The target was a bacterial alkylphosphonate utilization protein, with this sequence: MTEITRDSNGTQLNDGDSVTLIKDLKVKGTSVTLKRGTMCKNIRLTEDTDLIECNVEKVKGLVLRTEFLKKA

The starting design was an 89-residue minibinder: SSMSFDEFVRRLARAARRNDPDDPRRLRRALRRVAFEYLRRNALTRESRVEFIRRVLRELSEMSERKRKAVRRQLYRVFGLTGEEEDDD

Backbone model:
């Protein structure tokens, strides 16, 4: 059985890939909203194939659902 | 509909209470379900994830320390955190 992390289109994601958001997401605890199309570089996979971690500009360590991402 | 910070904490604590900490897969699945609802509209920083976990564990003051540590481990997994924050044990 193989667990593969995939973006919203089913495309495989790996550590170091870049992704873009397909919808707006509010960053809790800040006034920042990440807009659709925002690029997140150098992603880090988690043990949950539905979650990745990334940094966006000055915001560090964001966890994002892969359902809302598209491989760049 | 949007879930508030306090409601999110309460729902995670309820899920932890309703599941045996000695069954980590079932516990994690229940916690994950609640967390993913919150993540539908929100992104969480590392600091916010740690703060949520701390708040949930405070809501579980009736559990033994052993059981709270088991819940903490599953929350860390659900939130995709590295092991460095577990040094607070």
């Amino acid at each position: 059985m193989t667990e593969i992390t995939r973006d919203s289109n089913g495309t495989q994601l790996n550590d170091g890939d870049s992704v873009t958001l397909i919808k707006d997401l509010k960053v809790k605890g800040t006034s920042v909203t990440l807009k659709r199309g925002t690029m997140c570089k150098n992603i880090r996979l988690t043990e949950d194939t539905d979650l990745i971690e990334c940094n966006v500009e000055k915001v560090k360590g964001l966890v994002l659902r892969t359902e809302f991402l598209k491989k760049a | 509909s949007s879930m508030s910070f306090d409601e999110f904490v309460r729902r995670l604590a309820r899920a932890a209470r309703r599941n045996d900490p000695d069954d980590p897969r079932r516990l994690r699945r229940a916690l994950r379900r609640v967390a993913f609802e919150y993540l539908r509209r929100n992104a969480l920083t590392r600091e916010s994830r740690v703060e949520f976990i701390r708040r949930v564990l405070r809501e579980l003051s009736e559990m033994s320390e052993r059981k709270r540590k088991a819940v903490r481990r599953q929350l860390y997994r659900v939130f995709g955190l590295t092991g460095e924050e577990e040094d607070d044990d």

The site spanned a target loop from Lys23 to Lys28, a strand from Leu62 to Arg65, and an acidic patch containing Glu47, Asp48, Asp50 and Glu53. The binder met it mainly with helix 2, the following loop and the start of helix 3. All structures and binding outcomes here are computational estimates, and none has been measured.

## Trial 1: Val50 to Arg

Changing binder Val50 to Arg, in helix 3, was predicted to be helpful, and the variant became the running best. Neither side chain made lasting contact with the target, although binder Arg40 newly settled against target Phe68. Any benefit was presumably indirect.

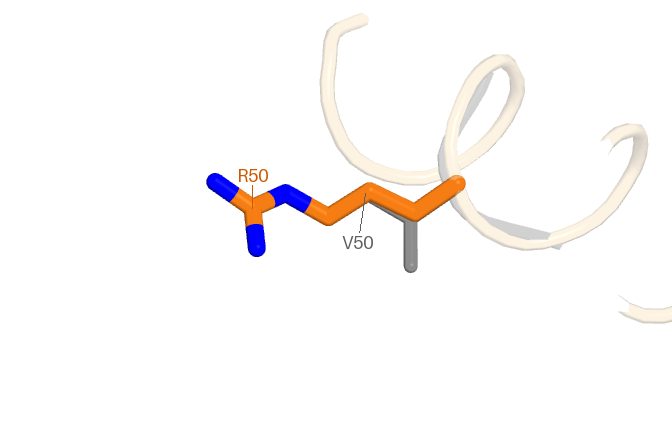
Binder Val50 (gray) to Arg (orange), with no target residue (blue in the close-ups) near enough to draw. Dashes in these pictures mark polar contacts in a single prediction; some don't hold up in repeat predictions, and the text doesn't count them.

## Trial 2: Gly80 to Ala

Predicted affinity rose when binder Gly80 became Ala, and the mutation was carried forward. This loop glycine had only grazed target Thr46, whereas alanine packed against it. The added methyl group may have improved the fit enough to outweigh the loss of binder Thr82's hydrogen bond and packing with target Glu47.

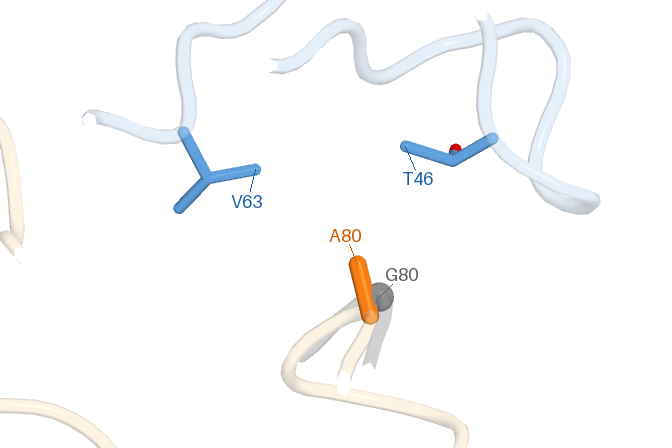
Binder Gly80 to Ala, beside target Thr46 and Val63.

## Trial 3: Ala43 to Gln

The binder with Ala43 changed to Gln ranked far lower than the running best. In the loop after helix 2, alanine had rested on target Val27 and formed backbone-to-backbone hydrogen bonds with target Lys26 and Lys28. With glutamine, the binder could not be placed reliably. Such backbone pairing holds two chains close, probably leaving little room for a longer side chain.

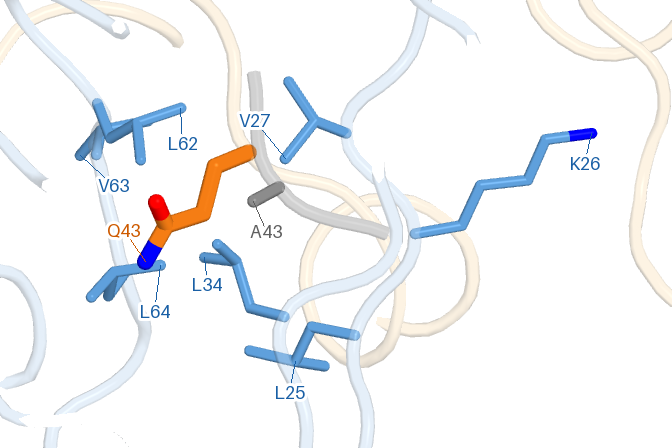
Binder Ala43 to Gln, laid onto the earlier pose among target residues including Lys26, Val27 and Leu62.

## Trial 4: Arg49 to Leu

Mutating Arg49 to Leu, in binder helix 3, was predicted to be harmful. Arginine had formed a salt bridge with target Glu53, hydrogen-bonded to the backbone of target Gly61 and lain against target Val63. Leucine merely brushed that valine, and binder Ser48 lost its hydrogen bond to target Lys28. New packing by binder Arg46 on target Glu53 and Gly61 apparently could not replace the polar contacts.

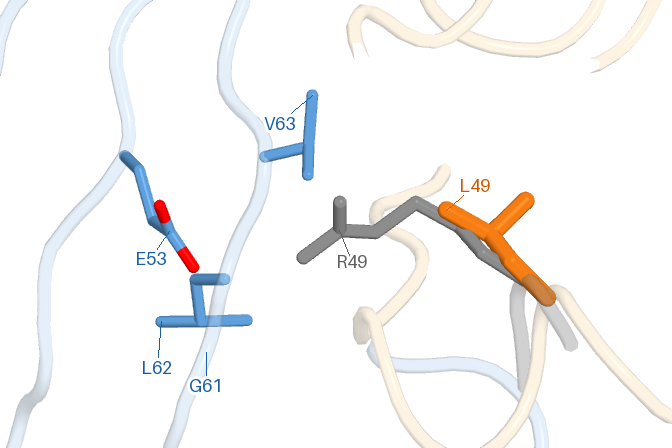
Binder Arg49 to Leu, with target Glu53, Gly61, Leu62 and Val63.

## Trial 5: Ala80 to Gln

Replacing binder Ala80 with Gln left predicted affinity about level, so alanine stayed. Glutamine kept the packing on target Thr46, added a hydrogen bond to it and reached target Leu51 and Val63. Extra contacts need not pay: the cost of immobilizing a flexible polar side chain may have offset them.

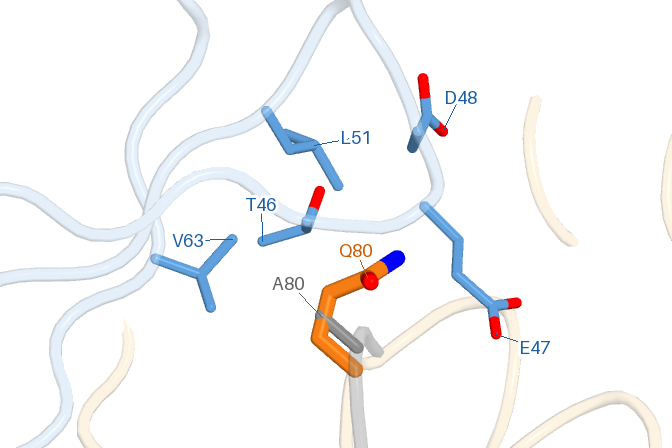
Binder Ala80 to Gln, near target residues including Thr46, Leu51 and Val63.

## Trial 6: Phe36 to Ser

With Phe36 changed to Ser in binder helix 2, predicted affinity fell sharply. The phenylalanine had packed against target Asp50, Leu51 and Arg65, with its backbone hydrogen-bonded to that arginine. Serine scarcely reached the arginine.

Binder Arg32 also lost its salt bridge to target Asp50, and binder Arg41 its backbone bond to target Lys26. Gains elsewhere, including a salt bridge from binder Arg40 to target Glu67, did not compensate. The broad ring probably helped seat the whole helix.

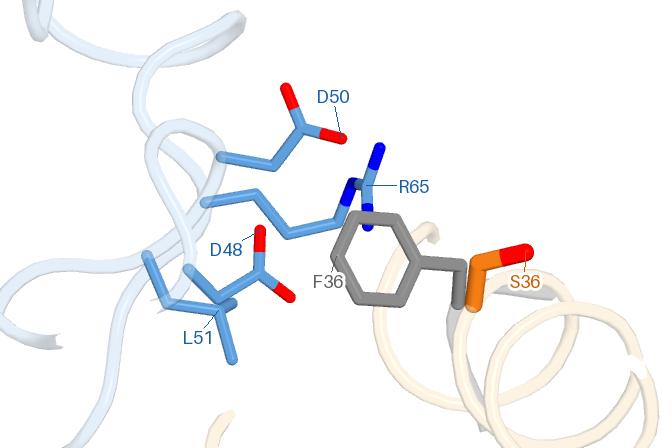
Binder Phe36 to Ser, facing target Asp48, Asp50, Leu51 and Arg65.

## Trial 7: Ala43 to Trp

Binder Ala43 to Trp was predicted to be very harmful. Alanine's close fit along target Lys26, Val27 and Lys28 gave way to an uncertain binding arrangement. Tryptophan and glutamine differ greatly in chemistry, which pointed to size as their shared problem.

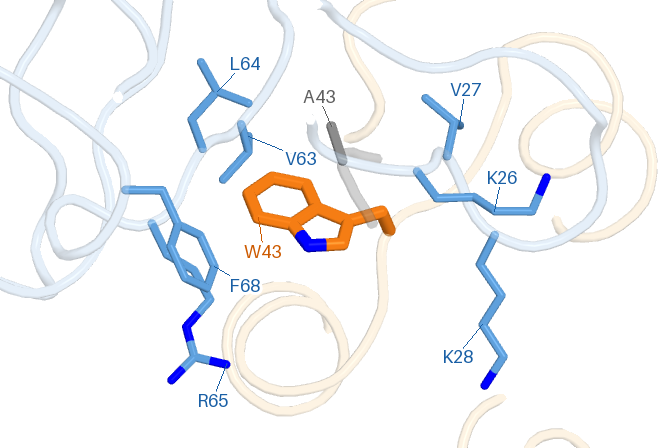
Binder Ala43 to Trp, with target residues including Lys26, Val27, Lys28 and Val63.

## Trial 8: Thr45 to Ile

Exchanging Thr45 for Ile, in the same binder loop, gave a design that ranked far lower. Threonine had lightly touched target Val27 and the stretch from Val59 to Leu62. Isoleucine made no consistent contact, and the binder adopted a different pose. A small polar residue may have suited this spot, though such faint contacts did not establish why.

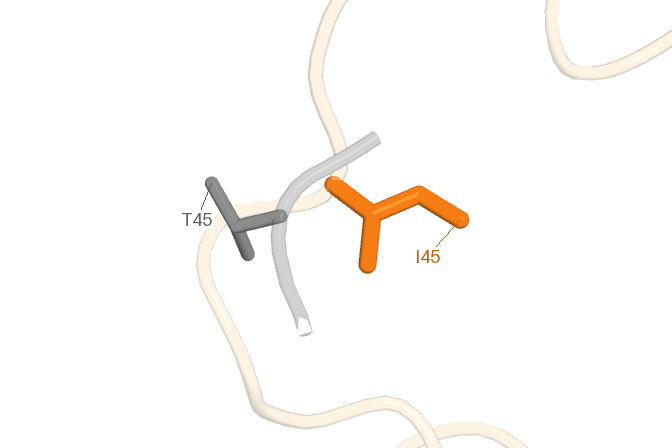
Binder Thr45 to Ile, with the old binder laid onto the new pose and no target residue close enough to draw.

## Trial 9: Phe8 to Ala

Trimming Phe8 to Ala in binder helix 1 raised predicted affinity, and the mutation joined the running best. Neither residue had a persistent target contact. Binder Ser48 traded its hydrogen bond to the backbone of target Lys28 for packing on that residue, but this small shift did not clearly explain the gain.

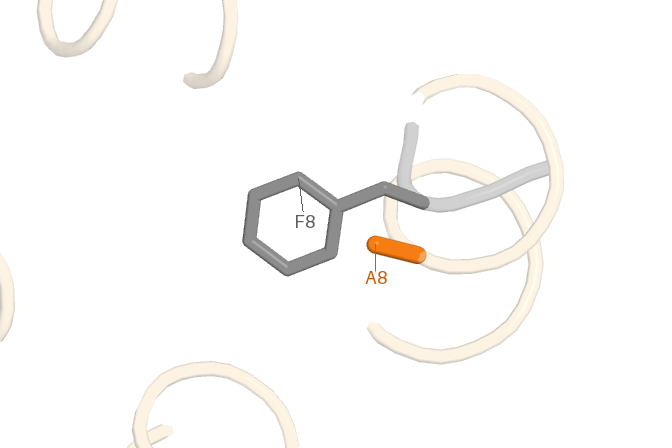
Binder Phe8 to Ala, with no target residue within drawing distance.

## Trial 10: Arg41 to Ile

Arg41 to Ile, at the end of binder helix 2, was predicted to be harmless but offered no gain and was not kept. Both residues hydrogen-bonded to target Lys26 backbone to backbone, a contact that uses no side-chain atoms.

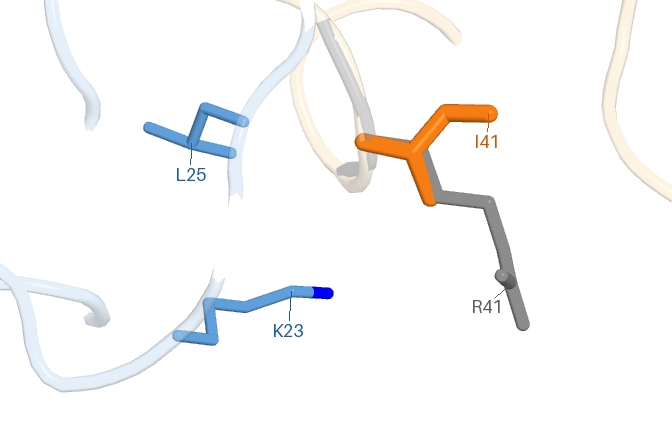
Binder Arg41 to Ile, beside target Lys23 and Leu25.

## Trial 11: Arg41 to Lys

Substituting Lys for binder Arg41 left the ranking about the same and the running best unchanged. Lysine preserved both the positive charge and the backbone bond to target Lys26. Given the isoleucine result, the charge seemed to matter little.

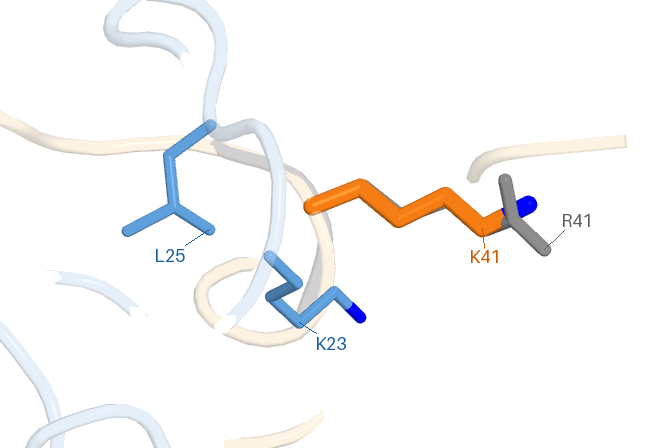
Binder Arg41 to Lys, near target Lys23 and Leu25.

## Trial 12: Arg49 to Phe

Predicted affinity fell steeply when binder Arg49 became Phe. The ring held none of arginine's contacts with target Glu53, Gly61 and Val63, and binder Arg77 lost its salt bridge to target Glu47. Like leucine, phenylalanine lacks a charged, hydrogen-bonding tip, and its rigid bulk may have been harder still to accommodate.

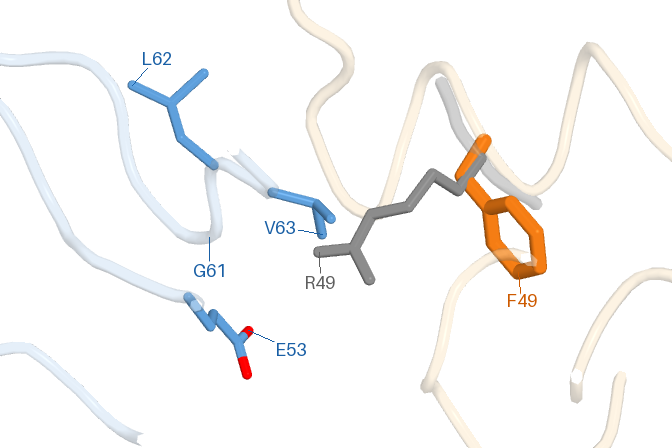
Binder Arg49 to Phe, with target Glu53, Gly61, Leu62 and Val63.

## Trial 13: Arg41 to Leu

Binder Arg41 to Leu was predicted to be harmless, with no advantage to carry forward. The backbone bond to target Lys26 persisted, while binder Ser48 returned from packing on target Lys28 to hydrogen bonding with it. All three replacements suggested that this position contributed chiefly through its main chain.

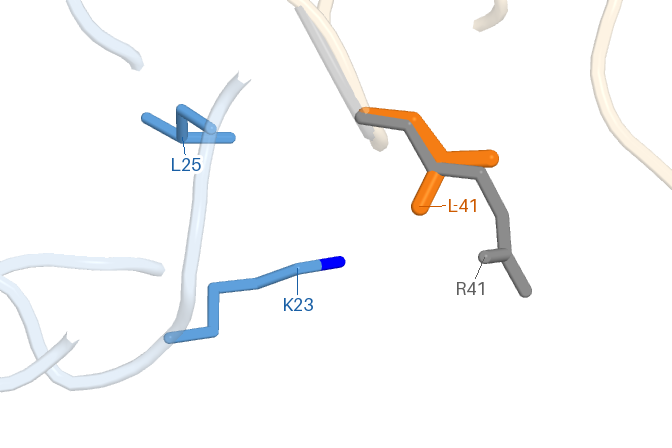
Binder Arg41 to Leu, alongside target Lys23 and Leu25.

## Trial 14: Arg40 to Trp

Changing Arg40 to Trp in binder helix 2 produced a design that ranked lower. The old residue had packed on target Phe68 and hydrogen-bonded through its backbone to target Lys23. Tryptophan instead lay against target Leu51, Val63 and Arg65. The neighboring binder loop gained contacts, but binder Leu39 came off target Arg65 and binder Arg41 lost its bond to target Lys26. Fitting the large ring may have displaced the helix.

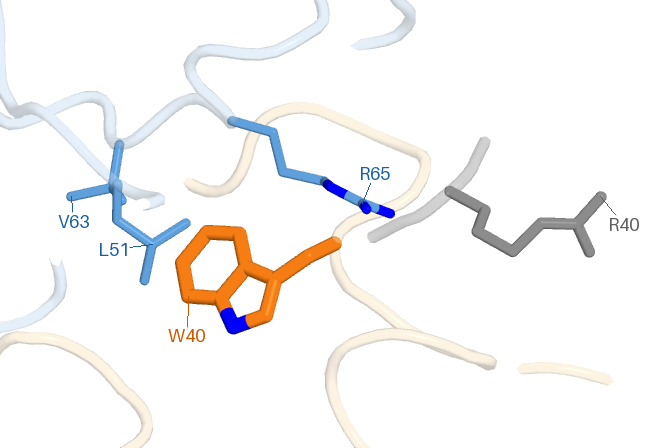
Binder Arg40 to Trp, with the old binder laid onto the new pose beside target Leu51, Val63 and Arg65.

## Trial 15: Arg77 to Lys

Predicted affinity held about steady with Arg77 changed to Lys in binder helix 4, and arginine was retained. Lysine did not maintain the salt bridge to target Glu47, suggesting that this pair added little, as is common when water competes for the charges.

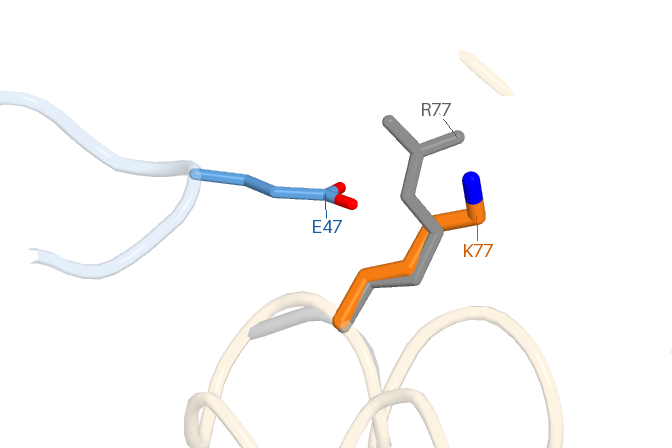
Binder Arg77 to Lys, with target Glu47.

## Trial 16: Ala43 to Arg

Binder Ala43 to Arg ranked far lower than the running best. Where alanine had nestled against target Lys26, Val27 and Lys28, arginine yielded no trustworthy placement of the binder. Polar, aromatic and charged replacements had now behaved alike, consistent with a lack of space.

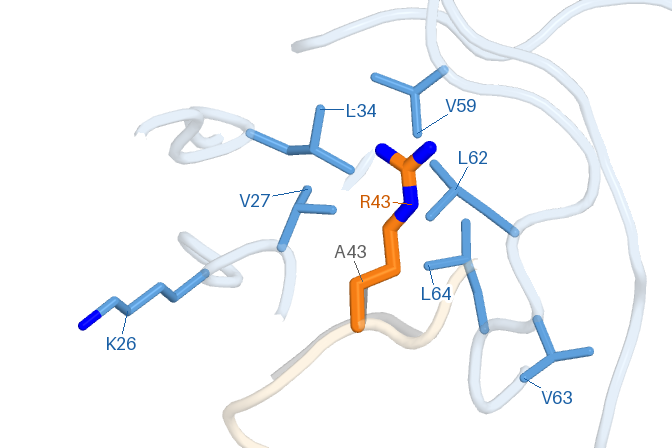
Binder Ala43 to Arg, laid onto the earlier pose among target residues including Val27, Leu34 and Leu62.

## The overall best design

The best design combined Val50 to Arg, Gly80 to Ala and Phe8 to Ala: SSMSFDEAVRRLARAARRNDPDDPRRLRRALRRVAFEYLRRNALTRESRREFIRRVLRELSEMSERKRKAVRRQLYRVFALTGEEEDDD

It ranked far higher than the start, and its interface was predicted with confidence.

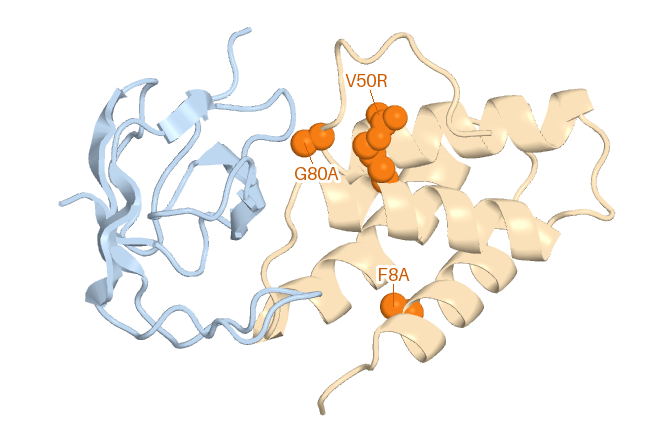
The final complex, with the target pale blue, the binder pale orange and side chains that differ from the start as orange spheres.

The predictions favored a binder loop lying tight against the target's backbone, with a tiny Ala43 beside target Val27 and Thr rather than Ile at binder position 45. On either side, they favored the broad ring of binder Phe36 on target Leu51 and Arg65, and the long, charged binder Arg49 reaching target Glu53 and Gly61. Binder Ala80 suited target Thr46, while binder Ala8 and Arg50 were preferred without steady contact. Binder positions 41 and 77 tolerated the replacements tried. The binder changes to avoid, by these predictions, were larger residues at 43, Ile at 45, a small polar residue at 36, hydrophobic residues at 49 and Trp at 40.